Biochemist: The target is Far upstream element-binding protein 1, which binds single-stranded nucleic acids, and the binder is an antibody Fv, numbered sequentially along each chain.

Target: SMNAVQEIMIPASKAGLVIGKGGETIKQLQERAGVKMVMIQDGPQNTGADKPLRITGDPYKVQQAKEMVLELIRDQG

Starting design: VH: EVQLVESGGGLVQPGGSLRLSCAASGFTLSDYYMTWVRQAPGKGLEWVSVIGVGGSTNYADSVKGRFTISRHNSKNTLFLQMNSLRAEDTAVYYCARENVIDNEEVWGQGTTVTVSS VL: DIQMTQSPSSLSASVGDRVTITCRASQSGILDVNWYQQKPGKAPKLLIFAFDVLQTGAPSRFSGSGSGTDFTLTISSLQPEDFATYYCQQDDSDSRQTFGQGTKLEIK

Predicted structure:
Amino acid sequence: SMNAVQEIMIPASKAGLVIGKGGETIKQLQERAGVKMVMIQDGPQNTGADKPLRITGDPYKVQQAKEMVLELIRDQG
Amino acid sequence: EVQLVESGGGLVQPGGSLRLSCAASGFTLSDYYMTWVRQAPGKGLEWVSVIGVGGSTNYADSVKGRFTISRHNSKNTLFLQMNSLRAEDTAVYYCARENVIDNEEVWGQGTTVTVSS
Amino acid sequence: DIQMTQSPSSLSASVGDRVTITCRASQSGILDVNWYQQKPGKAPKLLIFAFDVLQTGAPSRFSGSGSGTDFTLTISSLQPEDFATYYCQQDDSDSRQTFGQGTKLEIK
Repeated sequence: SMNAVQEIMIPASKAGLVIGKGGETIKQLQERAGVKMVMIQDGPQNTGADKPLRITGDPYKVQQAKEMVLELIRDQG
Repeated sequence: EVQLVESGGGLVQPGGSLRLSCAASGFTLSDYYMTWVRQAPGKGLEWVSVIGVGGSTNYADSVKGRFTISRHNSKNTLFLQMNSLRAEDTAVYYCARENVIDNEEVWGQGTTVTVSS
Repeated sequence: DIQMTQSPSSLSASVGDRVTITCRASQSGILDVNWYQQKPGKAPKLLIFAFDVLQTGAPSRFSGSGSGTDFTLTISSLQPEDFATYYCQQDDSDSRQTFGQGTKLEIK
């Protein structure tokens, strides 16, 4: 089987929500979806720029993981 | 500053038990995924166990059923309870904080476990 | 468990050489490959994560590549401080990890 690799851009203001306390959220998302998720950062400081979230895994699981992340960061009152 | 210090290593006979400690400073240990990795003399690295923020655990097949990873949040300390020890468990044991948020893994200096009769 | 097999087990090279170390997985579907450097008497140090991302503070002469079952660490121009043992490591979705057996790099 071939893995897919997708990167989705996460607003800097939402990166903490995706990562969670100590990485709890991103680890739970990757376990639930059966993928690997890595937030790629370009240095030690928050620059306000969007951050790539790389998702690697089976193509169907990667698509599911992307949807989970996008739902998590929706700004809904 | 962020630091991990392992302790509790020593000489133990086969079949015996030992509890390793990993004291964290400069950060809250329970906020991170924490791992144990060991290295037998002259050999490579071998992953042993992980504990997640919510308390989920996983183990290498070679230690499952014999070792238990745990933590004590108020002491900011990670533990590895090792039972039914075997000669092949002889190693330097490292604890490590996973690289998730600050792009930097933190490793301790290691503590040595020797299992021999 | 997935096995990660490194080659070569050891090598000697001169300052300035391009060095390539490979890591082969026992099965497909590898989700993550990391590379570590370990110097004598010290804990391992992460160099490359997520297959090809250079860890902050790691020298730019290190790079990672590969896909499928074959993964590579490259040192573009070997320096005297690069003598060490190098390990590949895979990490899966449930946080289980497997290290390769290591490659000892000696500088002539």

What is the site like?

Structural biologist: It spans helices, loops and strands, mixing charged and hydrophobic side chains. Every structure and binding outcome here is computed, not measured.

Biochemist: Take heavy-chain G54→E with light-chain S28→G and F51→Y. G54 grazes target E24, S28 has no steady partner, and F51 rests on target T56. How does this mutant fare?

Structural biologist: Far worse than the start, by prediction. The pose shifts, putting heavy-chain E54 near target E31 and heavy-chain D31 near target E24, while Y51 only brushes the target. Repulsion between acids may contribute.

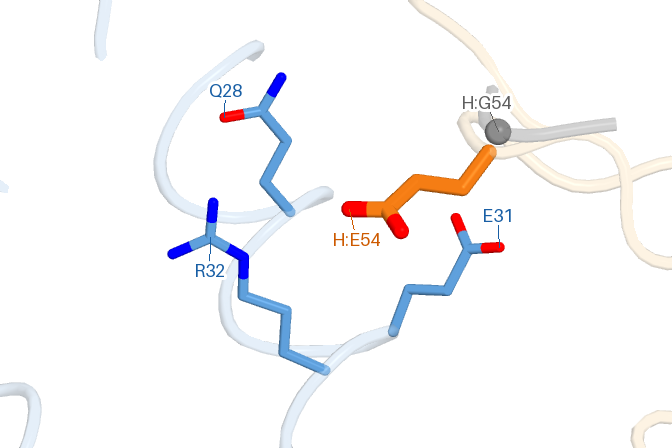
Heavy-chain G54→E near target Q28, E31 and R32, with the old binder laid onto the new pose (old side chain gray, new orange, target blue). Here and below, any dashes link polar atoms that lie close in one sampled model; the text goes by what most predictions agree on, which may be fewer bonds.

Biochemist: Does light-chain F51→D alone, replacing that ring on target T56, disrupt association?

Structural biologist: Yes, severely in the prediction, and no reliable pose emerges. A small charged group probably cannot replace the ring's nonpolar surface.

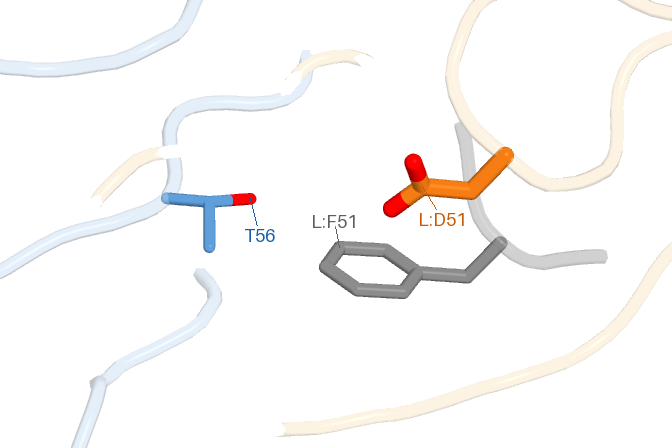
Light-chain F51→D beside target T56.

Biochemist: Consider heavy-chain V53→H with light-chain D32→R and D52→Y. V53 lies against target E24, while D32 and D52 form salt bridges with target K36 and R54. Is this a better binder?

Structural biologist: No, it is predicted far worse, with no dependable placement. Removing those acids and bringing arginine toward a lysine is a plausible cause.

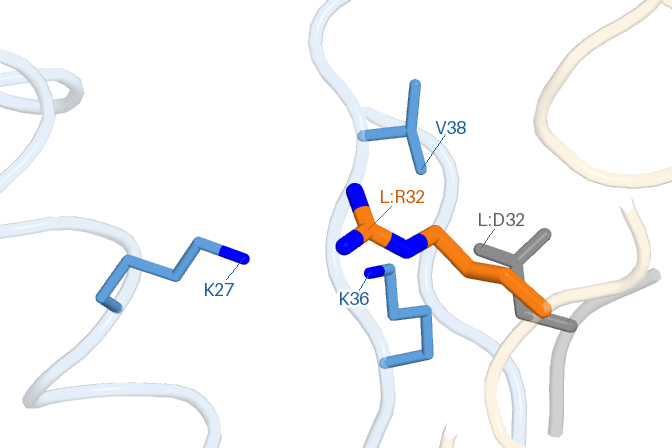
Light-chain D32→R near target K27, K36 and V38, with the mutant laid onto the earlier pose.

Biochemist: Is light-chain F51→S, again at the contact with target T56, harmful or helpful?

Structural biologist: Harmful, as modelled. Serine finds no steady partner, though light-chain L31 now reaches target K36 and T56. That apparently cannot make up for the ring.

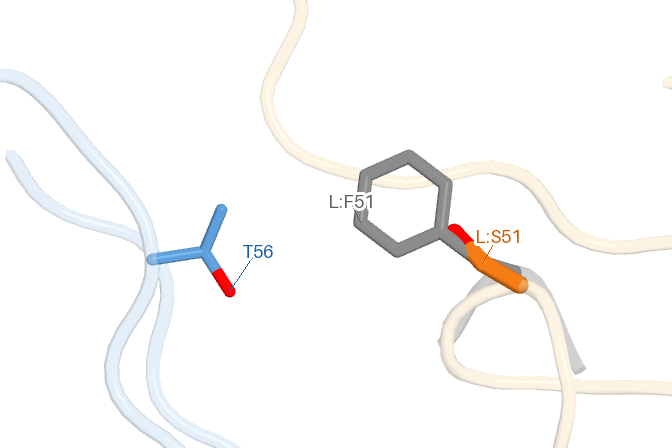
Light-chain F51→S beside target T56.

Biochemist: Now heavy-chain D31→S with light-chain D32→S and D94→N. The first two pair with target K21 and K36, and D94 skims target E31. Where does this mutant stand?

Structural biologist: Behind the working design in predicted binding. S32 still touches K36, but neither serine can form a salt bridge, which likely explains the decline.

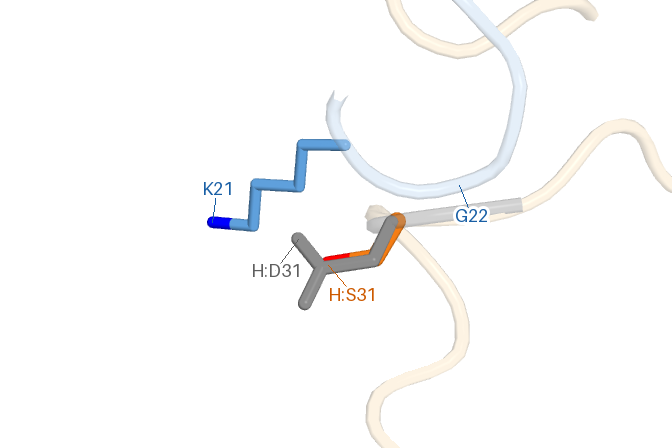
Heavy-chain D31→S near target K21 and G22.

Biochemist: Light-chain S93 sits against target G34 and V35. How does S93→K fare?

Structural biologist: It is predicted to fare worse. Lysine makes no lasting contact, so a flexible, charged side chain seems ill suited to this uncharged patch.

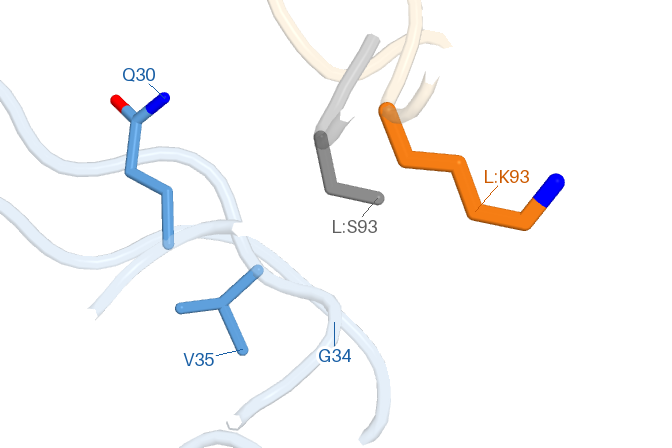
Light-chain S93→K near target Q30, G34 and V35.

Biochemist: Does heavy-chain V53→L, at the contact with target E24, disrupt association?

Structural biologist: Yes, the model has it weakened. Leucine keeps E24 and adds target G22, while light-chain S93 loses target V35. These contacts offer no clear explanation.

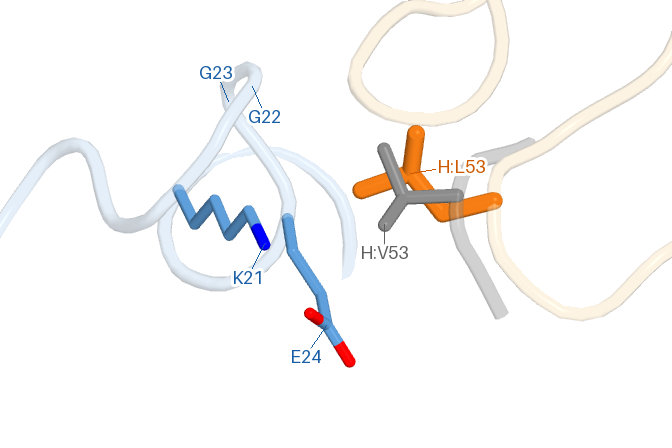
Heavy-chain V53→L beside target K21, G22, G23 and E24.

Biochemist: Take heavy-chain D31→P with light-chain D52→A and S93→N. The aspartates pair with target K21 and R54, and S93 touches target G34 and V35. Is predicted binding better?

Structural biologist: No, much worse, and the pose is uncertain. Losing the charge pairs may matter, but the swaps cannot be separated.

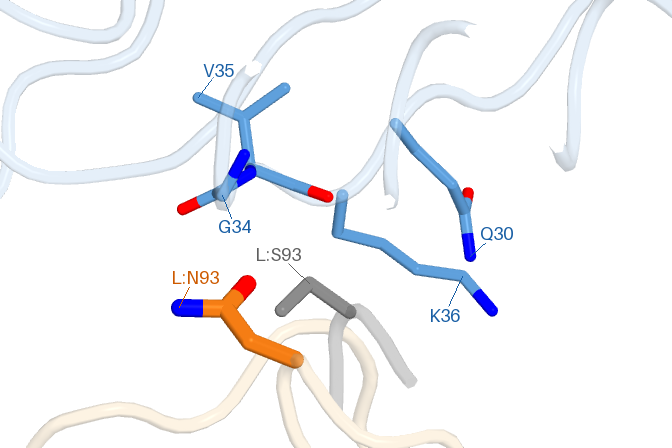
Light-chain S93→N near target Q30, G34, V35 and K36, with the mutant laid onto the earlier pose.

Biochemist: What about heavy-chain V53→L and G54→V with light-chain L31→V? The heavy-chain pair borders target E24, and L31 leans on target V35. Harmful or helpful?

Structural biologist: Very harmful, by prediction, with no trustworthy pose. V53→L already costs something alone; the valines might add crowding or shorten a useful reach.

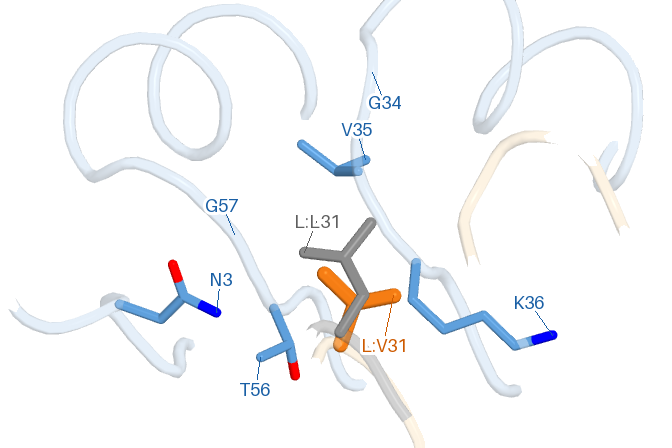
Light-chain L31→V near target V35, K36 and T56.

Biochemist: Where does light-chain L31→N stand, changing only that neighbor of target V35?

Structural biologist: Far behind in the prediction, without a convincing complex. Asparagine is near leucine in size but polar, suggesting this spot needs hydrophobic contact.

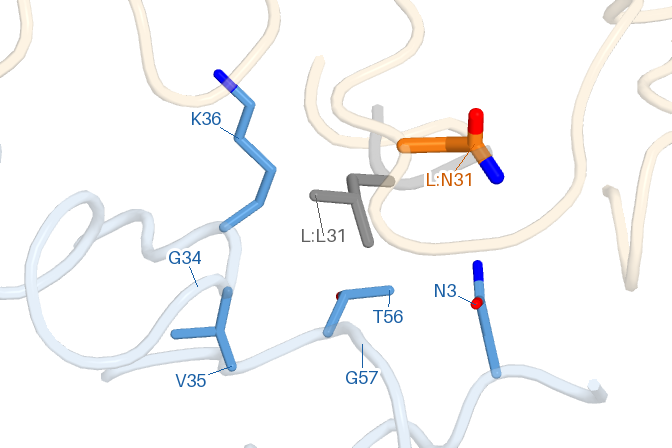
Light-chain L31→N near target V35, K36 and T56.

Biochemist: Next come heavy-chain D31→G and I101→V with light-chain S95→K. D31 pairs with target K21, I101 contacts target I19 and G22, and S95 brushes target K27 and E31. How does it fare?

Structural biologist: Worse, as computed. The pose moves, and V101 meets target I19, M39 and Q41. The K21 salt bridge goes, K95 approaches target K36, and light-chain D91 loses that lysine to heavy-chain E98. Disturbed charge pairing may be responsible.

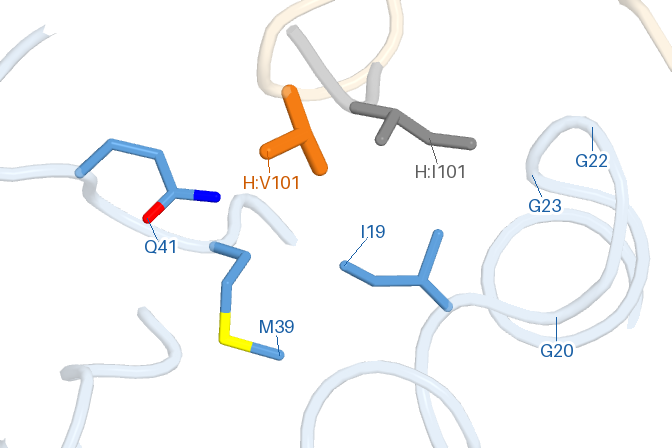
Heavy-chain I101→V near target I19, G22, M39 and Q41.

Biochemist: Light-chain T56 has no steady target contact. Does T56→Y disrupt association?

Structural biologist: No, association is predicted to improve, and this becomes the working design. Tyrosine lies against target G43 and P44, although heavy-chain D31 loses its packing on target K21. Aromatic rings pack well on glycine and proline, so the added surface probably explains the gain.

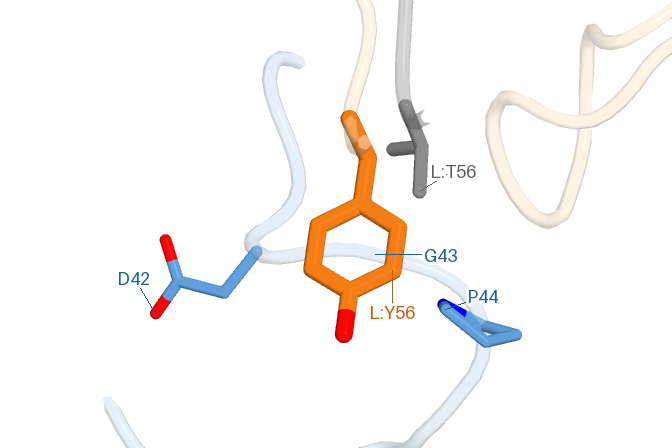
Light-chain T56→Y beside target D42, G43 and P44.

Biochemist: Add heavy-chain D102→N with light-chain G29→Q and S93→W. D102 grazes target Q41, G29 grazes target N3, and S93 contacts target G34 and V35. Is this a better binder?

Structural biologist: Yes, predicted better, and all three swaps carry forward. W93 keeps those contacts, reaches target E31 and makes a backbone hydrogen bond with target Q30. N102 and Q29 touch only lightly. The broad ring is a plausible contributor, though its effect is not isolated.

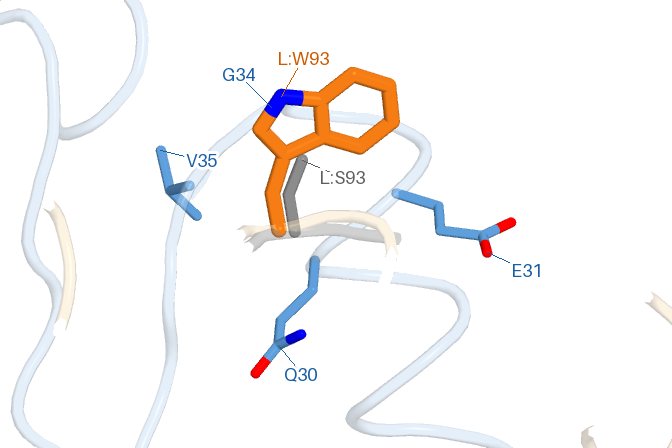
Light-chain S93→W against target Q30, E31, G34 and V35.

Biochemist: Consider heavy-chain D31→Q with light-chain Q29→N and W93→Q. Here D31 packs and pairs with target K21, Q29 skims target M2 and N3, and W93 covers the patch just described. Harmful or helpful?

Structural biologist: Harmful, according to the model. Q31 touches K21 without a salt bridge, and Q93 retains only G34. Either loss could account for it.

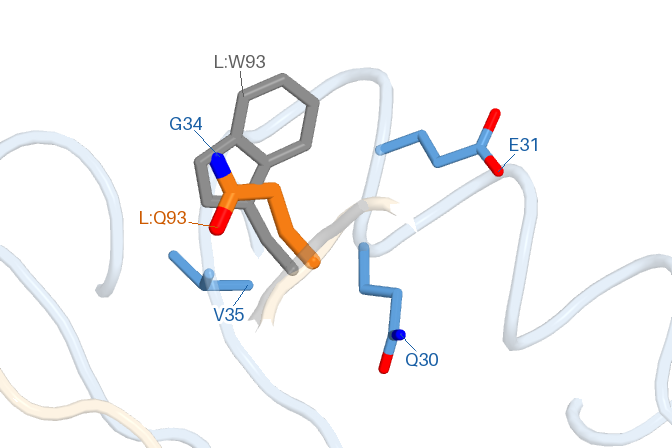
Light-chain W93→Q near target Q30, E31, G34 and V35.

Biochemist: Now heavy-chain S56→R with light-chain S28→N and F51→Y. S56 has no steady partner, S28 brushes target N3, and F51 rests on target T56. Where does this stand?

Structural biologist: Behind the working design, by prediction, although R56 gains a salt bridge with target E31. Y51 again only grazes target R54 and T56. Its hydroxyl may spoil the fit, but that swap never appears alone.

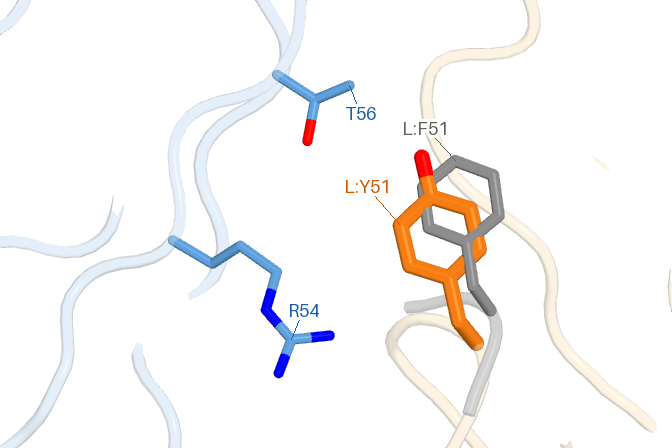
Light-chain F51→Y near target R54 and T56.

Biochemist: Take heavy-chain I101→V and E105→L with light-chain Q29→G. I101 now has a backbone hydrogen bond with target Q41, E105 lacks steady contact, and Q29 skims target M2 and N3. How does it fare?

Structural biologist: Better, as predicted, making it the working design. V101 nestles against target M39 and Q41, heavy-chain N102 hydrogen-bonds to their backbone, and heavy-chain N103 reaches target V38. L105 has no steady partner, and G29 grazes N3. Valine may let the loop settle against the strand, but it also appears in an earlier losing mutant, so credit stays with the combination.

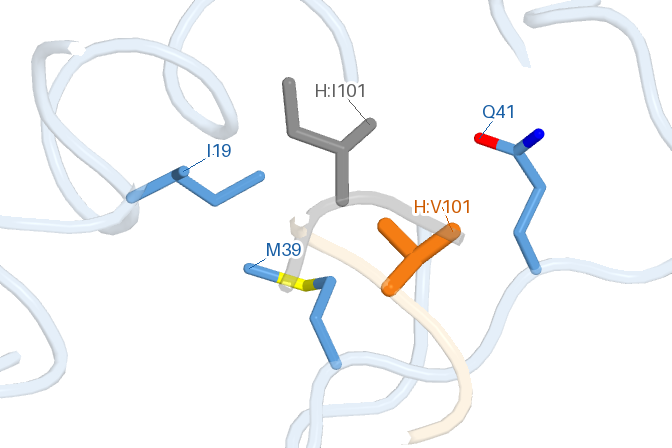
Heavy-chain I101→V near target I19, M39 and Q41.

Biochemist: Then heavy-chain V101→T and N102→D with light-chain D32→L. The first two hold target M39 and Q41, and D32 pairs with target K36. Is association disrupted?

Structural biologist: Yes, greatly in the prediction. T101 turns to target I19, D102 loses the hydrogen bonds, and heavy-chain N103 leaves target V38. L32 touches K36 without a salt bridge. Both the loosened loop and the missing charge probably matter.

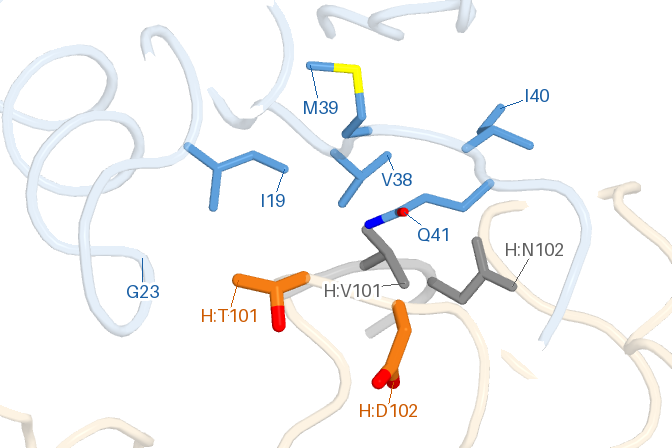
Heavy-chain V101→T and N102→D near target I19, V38, M39 and Q41.

Biochemist: Which design is best overall?

Structural biologist: The one with heavy-chain I101→V, D102→N and E105→L plus light-chain T56→Y and S93→W; light-chain position 29 is back to glycine. It is predicted to bind far better than the start, with a confidently modelled interface.

Final design: VH: EVQLVESGGGLVQPGGSLRLSCAASGFTLSDYYMTWVRQAPGKGLEWVSVIGVGGSTNYADSVKGRFTISRHNSKNTLFLQMNSLRAEDTAVYYCARENVVNNELVWGQGTTVTVSS VL: DIQMTQSPSSLSASVGDRVTITCRASQSGILDVNWYQQKPGKAPKLLIFAFDVLQYGAPSRFSGSGSGTDFTLTISSLQPEDFATYYCQQDDWDSRQTFGQGTKLEIK

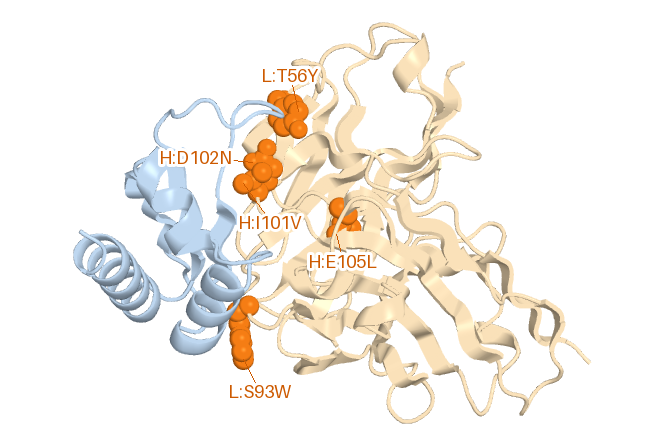
The final complex, with the target pale blue, the binder pale orange and side chains differing from the start as orange spheres.

Biochemist: So what does this target want?

Structural biologist: The predictions favor acids facing its basic residues: heavy-chain D31 and E98 for target K21 and K27, light-chain D32 and D91 for target K36, and light-chain D52 for target R54.

Single swaps support hydrophobic light-chain L31 on target V35, light-chain F51 on target T56, light-chain Y56 on target G43 and P44, and compact heavy-chain V53 by target E24. Combined swaps suggest light-chain W93 over target G34 and V35, and heavy-chain V101 and N102 along target M39 and Q41.

The predictions disfavor polar replacements at light-chain 31 and 51, lysine at light-chain 93 and leucine at heavy-chain 53. With less certainty, they also warn against removing the paired acids or bringing like charges together.